# Fitting a minibinder to phage tail assembly chaperone G

A surface that mixes hydrocarbon with charge poses a double problem: a binder must cover the nonpolar groups while leaving the polar ones access to water or to a suitable partner. The site considered here, on phage tail assembly chaperone G from Terribacillus, placed aromatic side chains and a methionine beside acidic loop residues. Every structure was computed, and every judgment about binding came from a prediction rather than a measurement.

Target sequence: MALTLKLTLTDDKGKQKEKLYTINKVKAVFLRKALEQDMRIDYTEMKLEVVDELVGFCVDVFGHQFSADEFYEGLNTDELFQTVGRIKAYCRGVQGITEANPPAADEEFEENKDTEPVGK

Starting minibinder, 68 residues: SLEGMSKEELVEEAARLKEEVARLAGEPPPSLAFTKNTFRALLSPAQLRRAVRKFRRLRRKKRRELAQ

Folding the sequences together gives this model.
């Protein structure tokens, strides 16, 4: 089952282009690393070194098809951790994840201020 | 109790507690929306329950310090 990541990158001429990267399999070492990170890292206190480690993990999972700098450039701040989380879930074998980028529906919910929170 | 809360309810509670703890420490917190998105993306419900318990302890400690 393949996972696709889209990064919006700037080419040599200053034009923004979307690039697609795909992986078809995840080696067990990445499952092990994802679980180890979840046991060790306090995600409620994110520091630069932790963020860099998570980004490096994503680069490793994708076989270095892109650099950490490209990962940071290619994603907006509000989608960075959602993308990391989806990649980690894919490594853990969560079914139905075909795109690492978060769905646009989350942005729609943030804009709809008339939507009442569900109480359950 | 925390075991009866949905993941989204736990995200809301943890994020609000983190914001309150930062305020009690005299620090500007990051935006609530950003904090909720981060917690939702990276934490399981079990981790969220632990975070809520941690922030409740920190809030209690900080309130005690300010009362002195």
């Amino acid at each position: 089952m393949a996972l696709t990541l889209k990064l919006t990158l700037t080419d040599d001429k200053g034009k923004q282009k979307e690039k697609l990267y795909t992986i078809n399999k995840v080696k067990a070492v990445f499952l092990r690393k994802a679980l180890e990170q979840d046991m060790r890292i306090d995600y409620t206190e994110m520091k630069l070194e932790v963020v860099d480690e998570l980004v490096g993990f994503c680069v490793d999972v994708f076989g270095h098809q892109f650099s950490a700098d490209e990962f940071y450039e290619g994603l907006n701040t509000d989608e960075l951790f959602q993308t990391v989380g989806r990649i980690k879930a894919y490594c853990r074998g969560v079914q139905g994840i075909t795109e690492a980028n978060p769905p646009a529906a989350d942005e729609e919910f943030e804009e709809n201020k008339d939507t009442e929170p569900v109480g359950k | 109790s925390l075991e009866g809360m949905s993941k989204e309810e736990l995200v809301e509670e943890a994020a609000r507690l983190k914001e309150e703890v930062a305020r009690l420490a005299g620090e500007p917190p990051p935006s609530l929306a950003f904090t909720k998105n981060t917690f939702r993306a990276l934490l399981s419900p079990a981790q969220l329950r632990r975070a809520v318990r941690k922030f409740r302890r920190l809030r209690r400690k900080k309130r005690r310090e300010l009362a002195q």

In the starting model, the binder's second helix laid Phe34, Thr38, Ala41 and Leu42 against Phe81, on a target helix. Binder Phe39, Leu43, Lys54 and Phe55 met the target loop containing Asp42, Tyr43 and Thr44. Each candidate was made from the best design so far, called the reference, and its substitutions were carried forward only if predicted binding improved.

## Lys54→Asn

Lys54, in the binder's third helix, formed a salt bridge with target Asp42 and a hydrogen bond with target Thr44. The predicted effect of substituting asparagine was unfavorable for binding. Asn54 made no lasting contact with the target. Shorter than lysine and uncharged, it probably lacked both the reach and the attraction needed to engage the acidic loop.

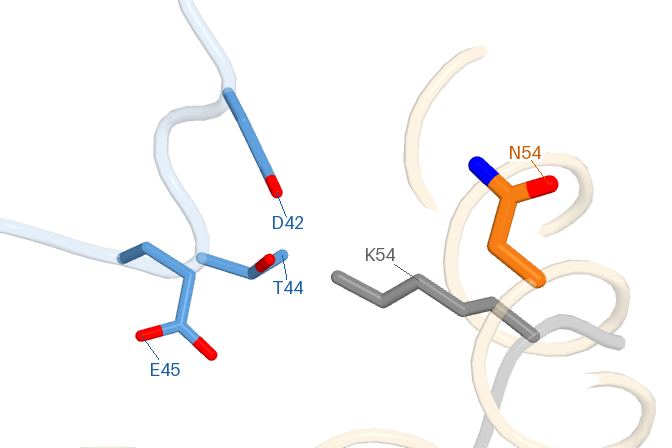
Lys54→Asn beside target Asp42, Thr44 and Glu45, with the old side chain in gray, the new one in orange and target residues in blue. Throughout, dashed lines are the polar contacts of just the one model drawn; the discussion ignores those that don't recur across predictions.

## Ala41→Asp and Leu42→Val

In the binder's second helix, Ala41 rested against target Phe81 and Gln82, and Leu42 against target Tyr43, Met46 and Phe81. The candidate built with aspartate and valine in their places was predicted to bind more weakly than the reference.

Asp41 added a hydrogen bond to Gln82, but Val42 no longer reached Met46. The binder shifted, and its Gln47 lost a hydrogen bond to the backbone of target Asp38. Either a charge beside an aromatic ring or the shortened hydrophobic side chain could have been responsible.

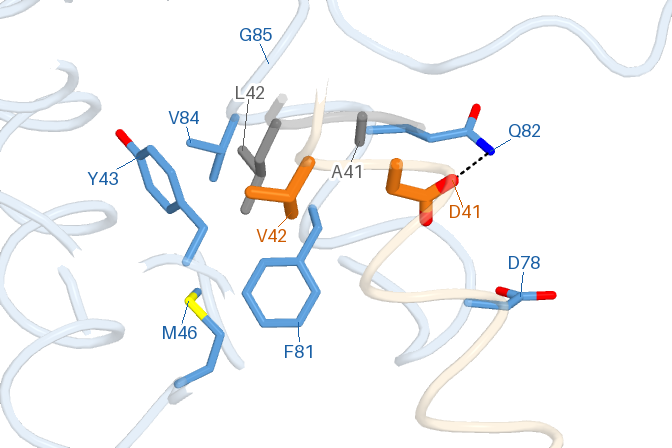
Ala41→Asp and Leu42→Val with target Tyr43, Met46, Phe81 and Gln82.

## Thr38→Phe and Ala41→Leu

Binder Thr38 and Ala41, about a helical turn apart, both touched target Phe81, and Ala41 also met target Gln82. As far as predicted binding went, substituting phenylalanine and leucine was severely detrimental. The binder could no longer be placed reliably on the target, so no new contacts could be assigned. Crowding was a plausible cause, although neither enlargement could be blamed alone.

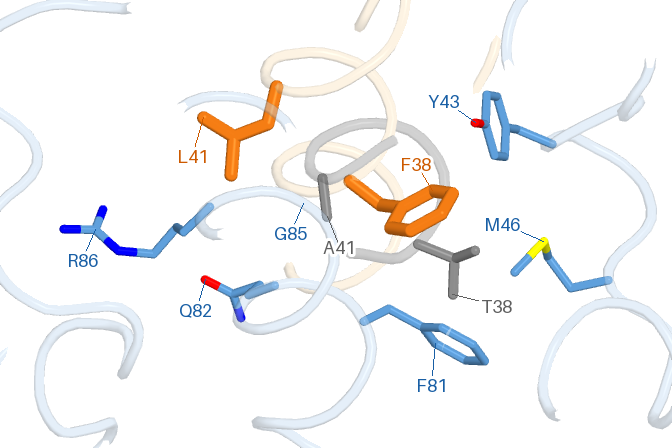
Thr38→Phe and Ala41→Leu with target Tyr43, Met46, Phe81 and Gln82.

## Lys36→Glu and Leu42→Phe

This candidate reversed the charge of Lys36, a second-helix residue with no persistent target contact, and put phenylalanine where binder Leu42 had met target Tyr43, Met46 and Phe81. It was predicted to bind less well.

Phe42 kept those partners and added target Leu54 and Val84, while Glu36 stayed out of contact. Binder Gln47 lost its hydrogen bond to target Asp38. The ring may have fitted poorly despite touching more residues, but a cost from the charge reversal could not be excluded.

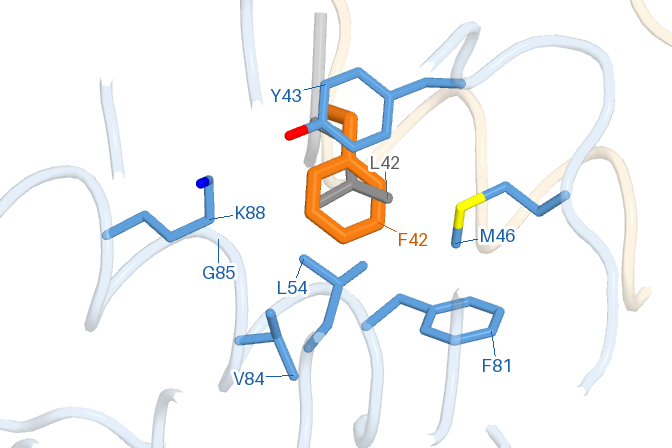
Leu42→Phe among target Tyr43, Met46, Leu54, Phe81 and Val84.

## Ala41→Gly

Glycine removed the methyl group that binder Ala41 presented to target Phe81 and Gln82. For predicted binding, the substitution was inconsequential. Gly41 only grazed those residues and target Gly85. Binder Arg40 gained contact with Gln82, and binder Leu42 with target Val84, but the hydrogen bond from binder Gln47 disappeared. These gains and losses may have cancelled.

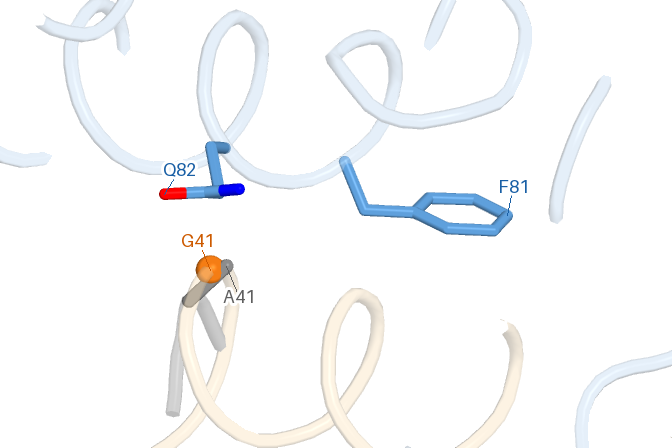
Ala41→Gly opposite target Phe81 and Gln82.

## Ser6→Gln

Ser6 lay in a loop near the binder's amino terminus and had no regular partner on the target. Substituting glutamine was predicted to leave complex formation essentially unaffected. Gln6 found no partner either, consistent with a polar exchange outside the interface. The starting design remained the reference.

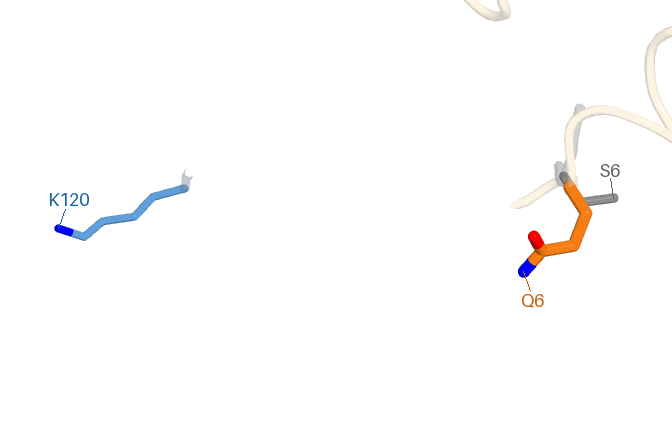
Ser6→Gln with target Lys120.

## Thr38→Val

Thr38, in the binder's second helix, lay against target Phe81. Valine preserved its branched shape while exchanging the hydroxyl for a methyl group. The computed effect was favorable for binding, and this candidate became the reference.

Val38 touched target Met46 as well as Phe81, although binder Phe34 lost contact with target Thr77 and binder Leu42 with Phe81. Burying a hydroxyl without a partner costs hydrogen bonds to water, so a nonpolar group of similar size probably suited these surroundings better.

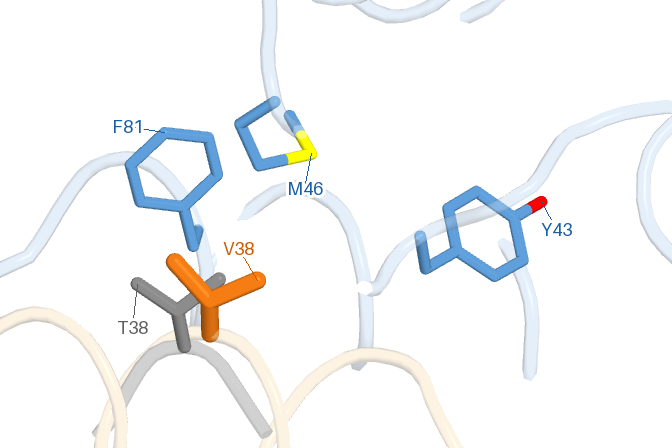
Thr38→Val beside target Tyr43, Met46 and Phe81.

## Phe34→Tyr

Tyrosine added a hydroxyl to binder Phe34, a second-helix ring that leaned on target Phe81. Built from the new reference, the candidate was predicted to bind neither more strongly nor more weakly, and was set aside. Tyr34 kept the same contact, suggesting that the shared ring did the work.

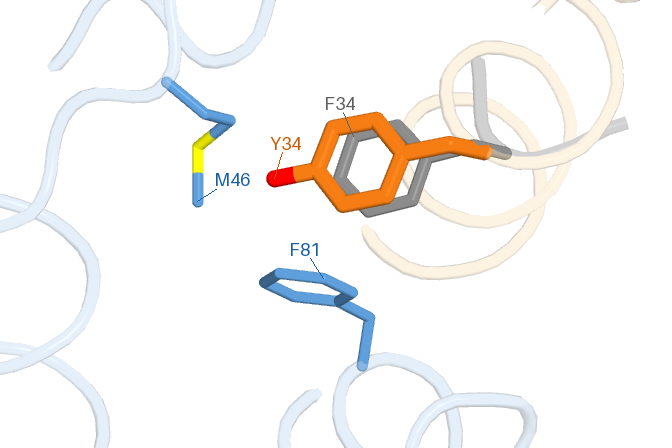
Phe34→Tyr near target Met46 and Phe81.

## Phe39→Trp

Phe39, also in the binder's second helix, covered Thr44 in the target loop. As far as modelled binding went, tryptophan here was strongly detrimental. Trp39 still lay against Thr44, so the contacts did not explain the loss. The larger indole ring may have been difficult to accommodate.

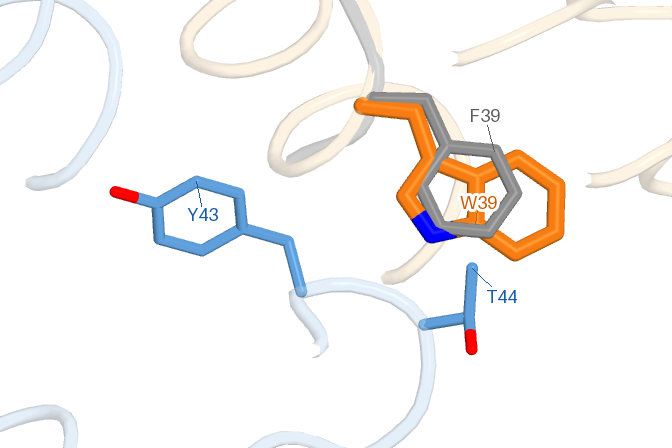
Phe39→Trp beside target Tyr43 and Thr44.

## Ala41→Arg

Arginine introduced a long, positively charged side chain where binder Ala41 met target Phe81 and Gln82. This candidate was expected to bind far less well than the reference. Arg41 retained both partners, and binder Leu42 regained Phe81, so no lost contact accounted for the result. Confining a bulky, charged group against the target helix was a possible cost.

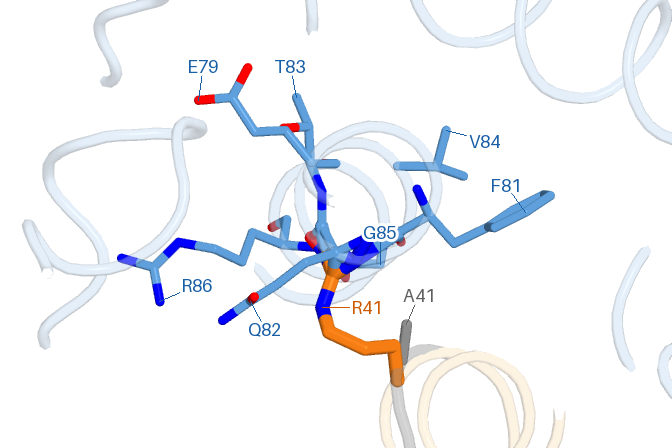
Ala41→Arg facing target Phe81, Gln82, Gly85 and Arg86.

## Phe55→Leu

Phe55 projected from the binder's third helix onto target Thr44. For predicted binding, its replacement by leucine was harmful. Leu55 made no sustained target contact, and neighboring binder Lys54 lost its hydrogen bond to Thr44. Hydrophobicity alone was apparently insufficient: the ring probably supplied reach and helped to hold the adjacent polar interaction in place.

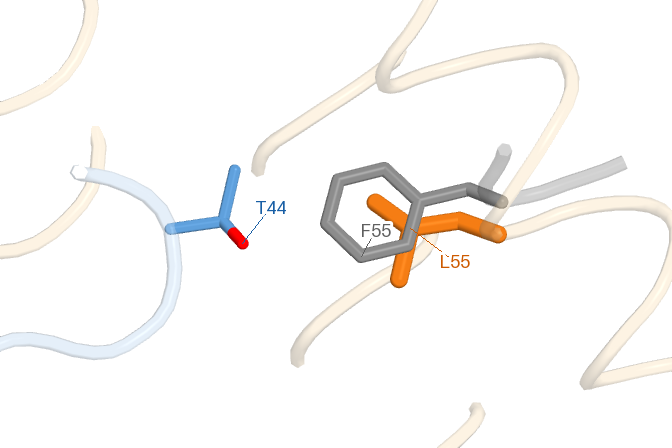
Phe55→Leu with target Thr44.

## Leu43→Val

Leu43, in the loop after the binder's second helix, rested on target Tyr43. Shortening it to valine was predicted to disfavor complex formation.

Val43 still touched Tyr43, binder Leu42 regained target Phe81, and binder Lys54 added a salt bridge to target Glu45. These contacts left the decline unexplained, although a shorter side chain branching close to the backbone may have covered the tyrosine less effectively.

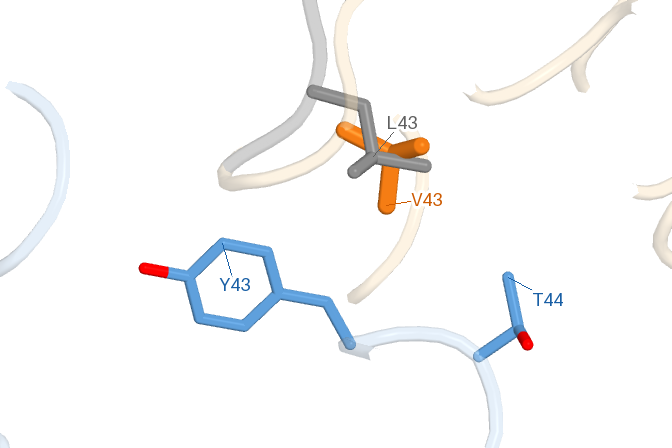
Leu43→Val beside target Tyr43 and Thr44.

## Glu12→Arg and Leu43→Met

Arginine replaced Glu12, which had no stable target contact from the binder's first helix, and methionine replaced binder Leu43 against target Tyr43. The predicted joint effect was favorable for binding, and both substitutions joined Val38 in the reference.

Met43 spanned target Tyr43 and Thr44, whereas Arg12 remained out of contact. A salt bridge between binder Lys18 and target Glu45 was lost. Flexible, unbranched methionine may have followed the target loop better than leucine or valine, but the charge reversal could also have helped at a distance from this acidic site. Neither substitution was tested alone.

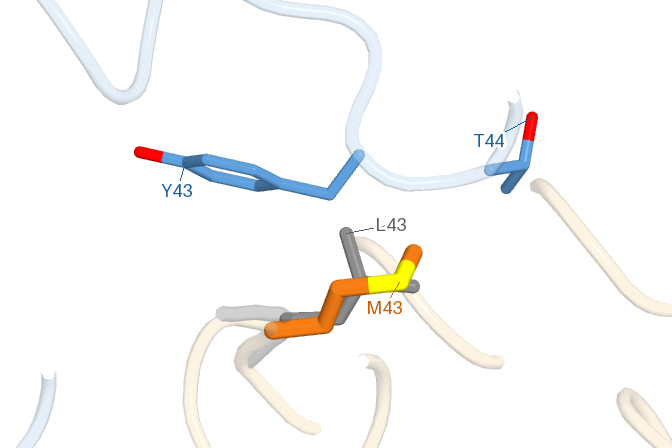
Leu43→Met beside target Tyr43 and Thr44, with the old binder superimposed on the new pose.

## Ala41→Gly alongside Arg12, Val38 and Met43

Binder Ala41 still touched target Phe81 and Gln82 when glycine was tried in this altered background. The resulting candidate was predicted to be the stronger binder and became the reference.

Gly41 lightly brushed target Phe81, Gln82 and Gly85. Binder Arg40 settled against Gln82, binder Leu42 recovered Phe81, and binder Lys18 restored its salt bridge to target Glu45. Removing the methyl group probably let neighboring residues fit more closely. Because the same substitution had earlier been neutral, its value appeared to depend on the surrounding sequence.

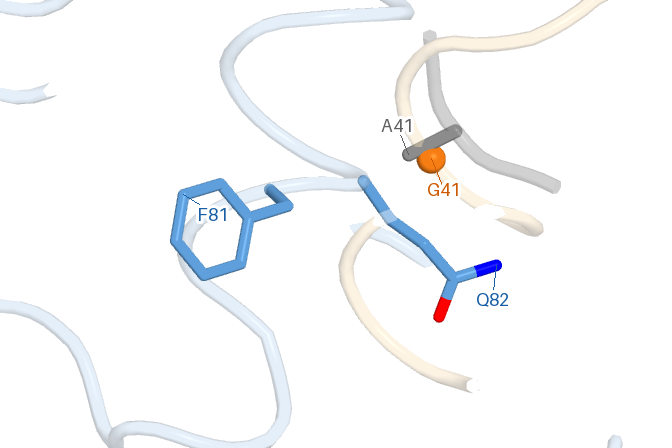
Ala41→Gly with target Phe81 and Gln82.

## Leu42→Phe

Binder Leu42 now sat among target Tyr43, Phe81 and Val84, and phenylalanine was introduced without a second substitution. As far as computed binding went, it was highly detrimental. Phe42 kept those partners and extended to target Leu54 and Gly85. As in the earlier candidate containing Phe42, wider contact accompanied a poorer prediction, suggesting that the rigid ring was ill suited to this space.

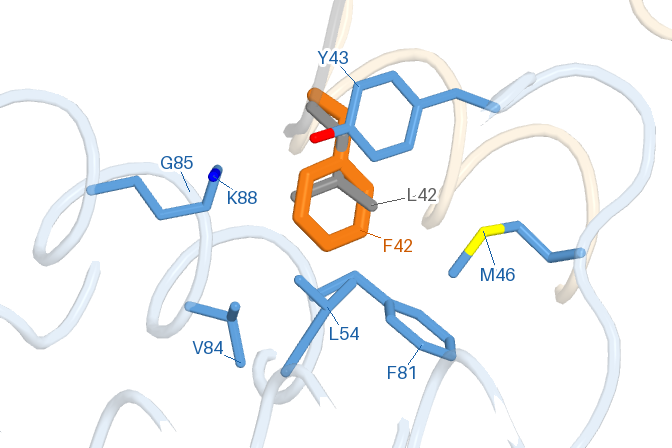
Leu42→Phe among target Tyr43, Leu54, Phe81, Val84 and Gly85.

## Gly41→Phe

Phenylalanine placed an aromatic ring where binder Gly41 had skimmed target Phe81, Gln82 and Gly85. The candidate was predicted to bind more weakly. Phe41 lay against Phe81 and Gln82, but binder Arg40 lost its own contact with Gln82. Together with the arginine result, this suggested that bulk at position 41 hindered close approach even when uncharged.

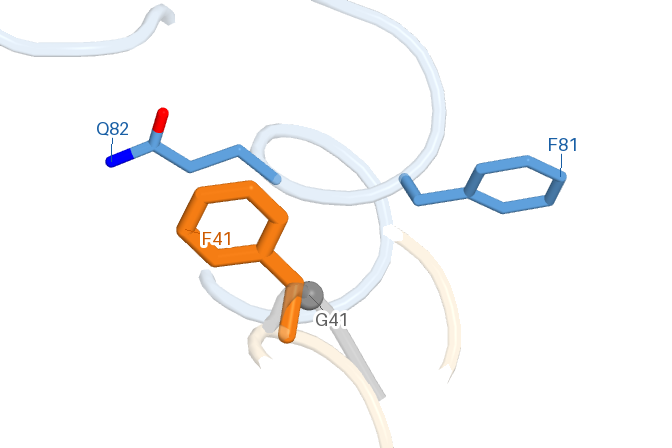
Gly41→Phe opposite target Phe81 and Gln82.

## Gln47→Glu

Gln47, in the binder's third helix, by now made only glancing contact with target Asp38 and Tyr43. For predicted binding, exchanging its amide for a carboxylate made little difference, and glutamine was retained. Glu47 merely brushed Asp38, perhaps too loosely for repulsion between the two acids to matter.

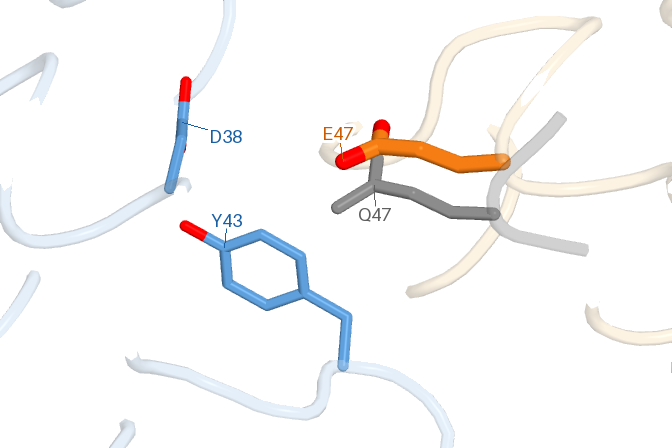
Gln47→Glu near target Asp38 and Tyr43.

## Arg40→Tyr

Arg40, in the binder's second helix, lay along target Gln82. Substituting tyrosine was predicted to disfavor complex formation strongly. Tyr40 held no consistent target contact, and the binder moved on the target surface. A stiff ring probably could not follow the path of the flexible arginine, and losing a positive charge may have added to the cost.

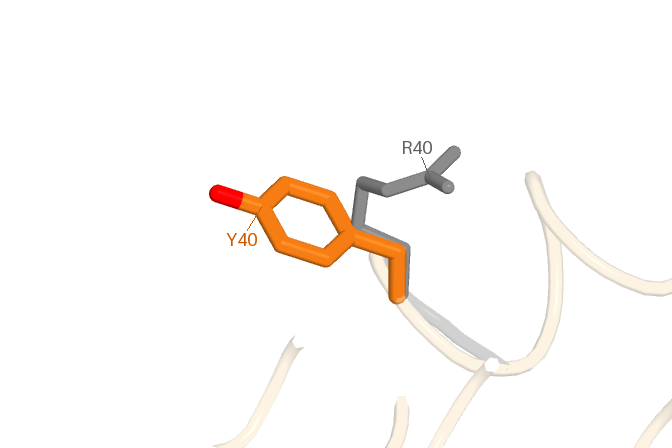
Arg40→Tyr, with the old binder superimposed on the new pose and no target residue close enough to be drawn.

## The design with Glu12→Arg, Thr38→Val, Ala41→Gly and Leu43→Met

The best design overall carried these four substitutions. It was predicted to bind far better than the starting minibinder, and its interface was modelled with confidence.

Final sequence: SLEGMSKEELVREAARLKEEVARLAGEPPPSLAFTKNVFRGLMSPAQLRRAVRKFRRLRRKKRRELAQ

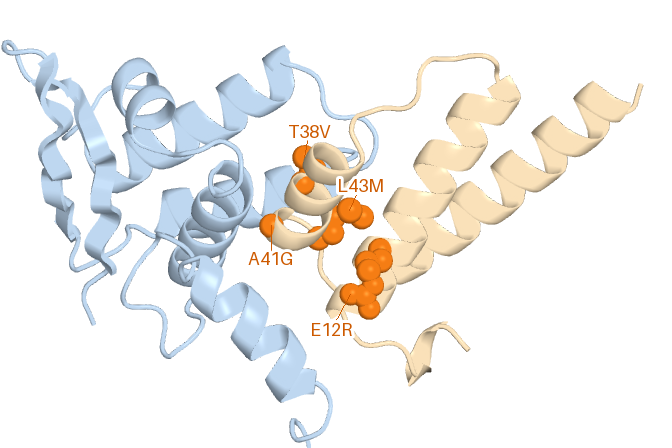
The whole final complex, with the target in pale blue, the binder in pale orange and the side chains that differ from the start as orange spheres.

Around target Phe81, the predictions favored a closely fitted nonpolar face on the binder: an aromatic ring at position 34, valine at 38 and leucine at 42. Position 41 was best kept small, with glycine preferred in the final background, where binder Arg40 reached target Gln82.

Along the target loop, they favored phenylalanines at binder positions 39 and 55 against target Thr44, and methionine at 43 across target Tyr43 and Thr44, although that methionine was assessed only together with Arg12. Long, positive side chains complemented the loop's acids, binder Lys54 pairing with target Asp42 and binder Lys18 with target Glu45.

The changes to avoid, on these predictions, were bulky residues at binder position 41, larger side chains at 39 and 42, shorter ones at 43, 54 and 55, and tyrosine in place of Arg40. Matching the size and polarity of each side chain to its surroundings appeared to matter more than touching additional target residues.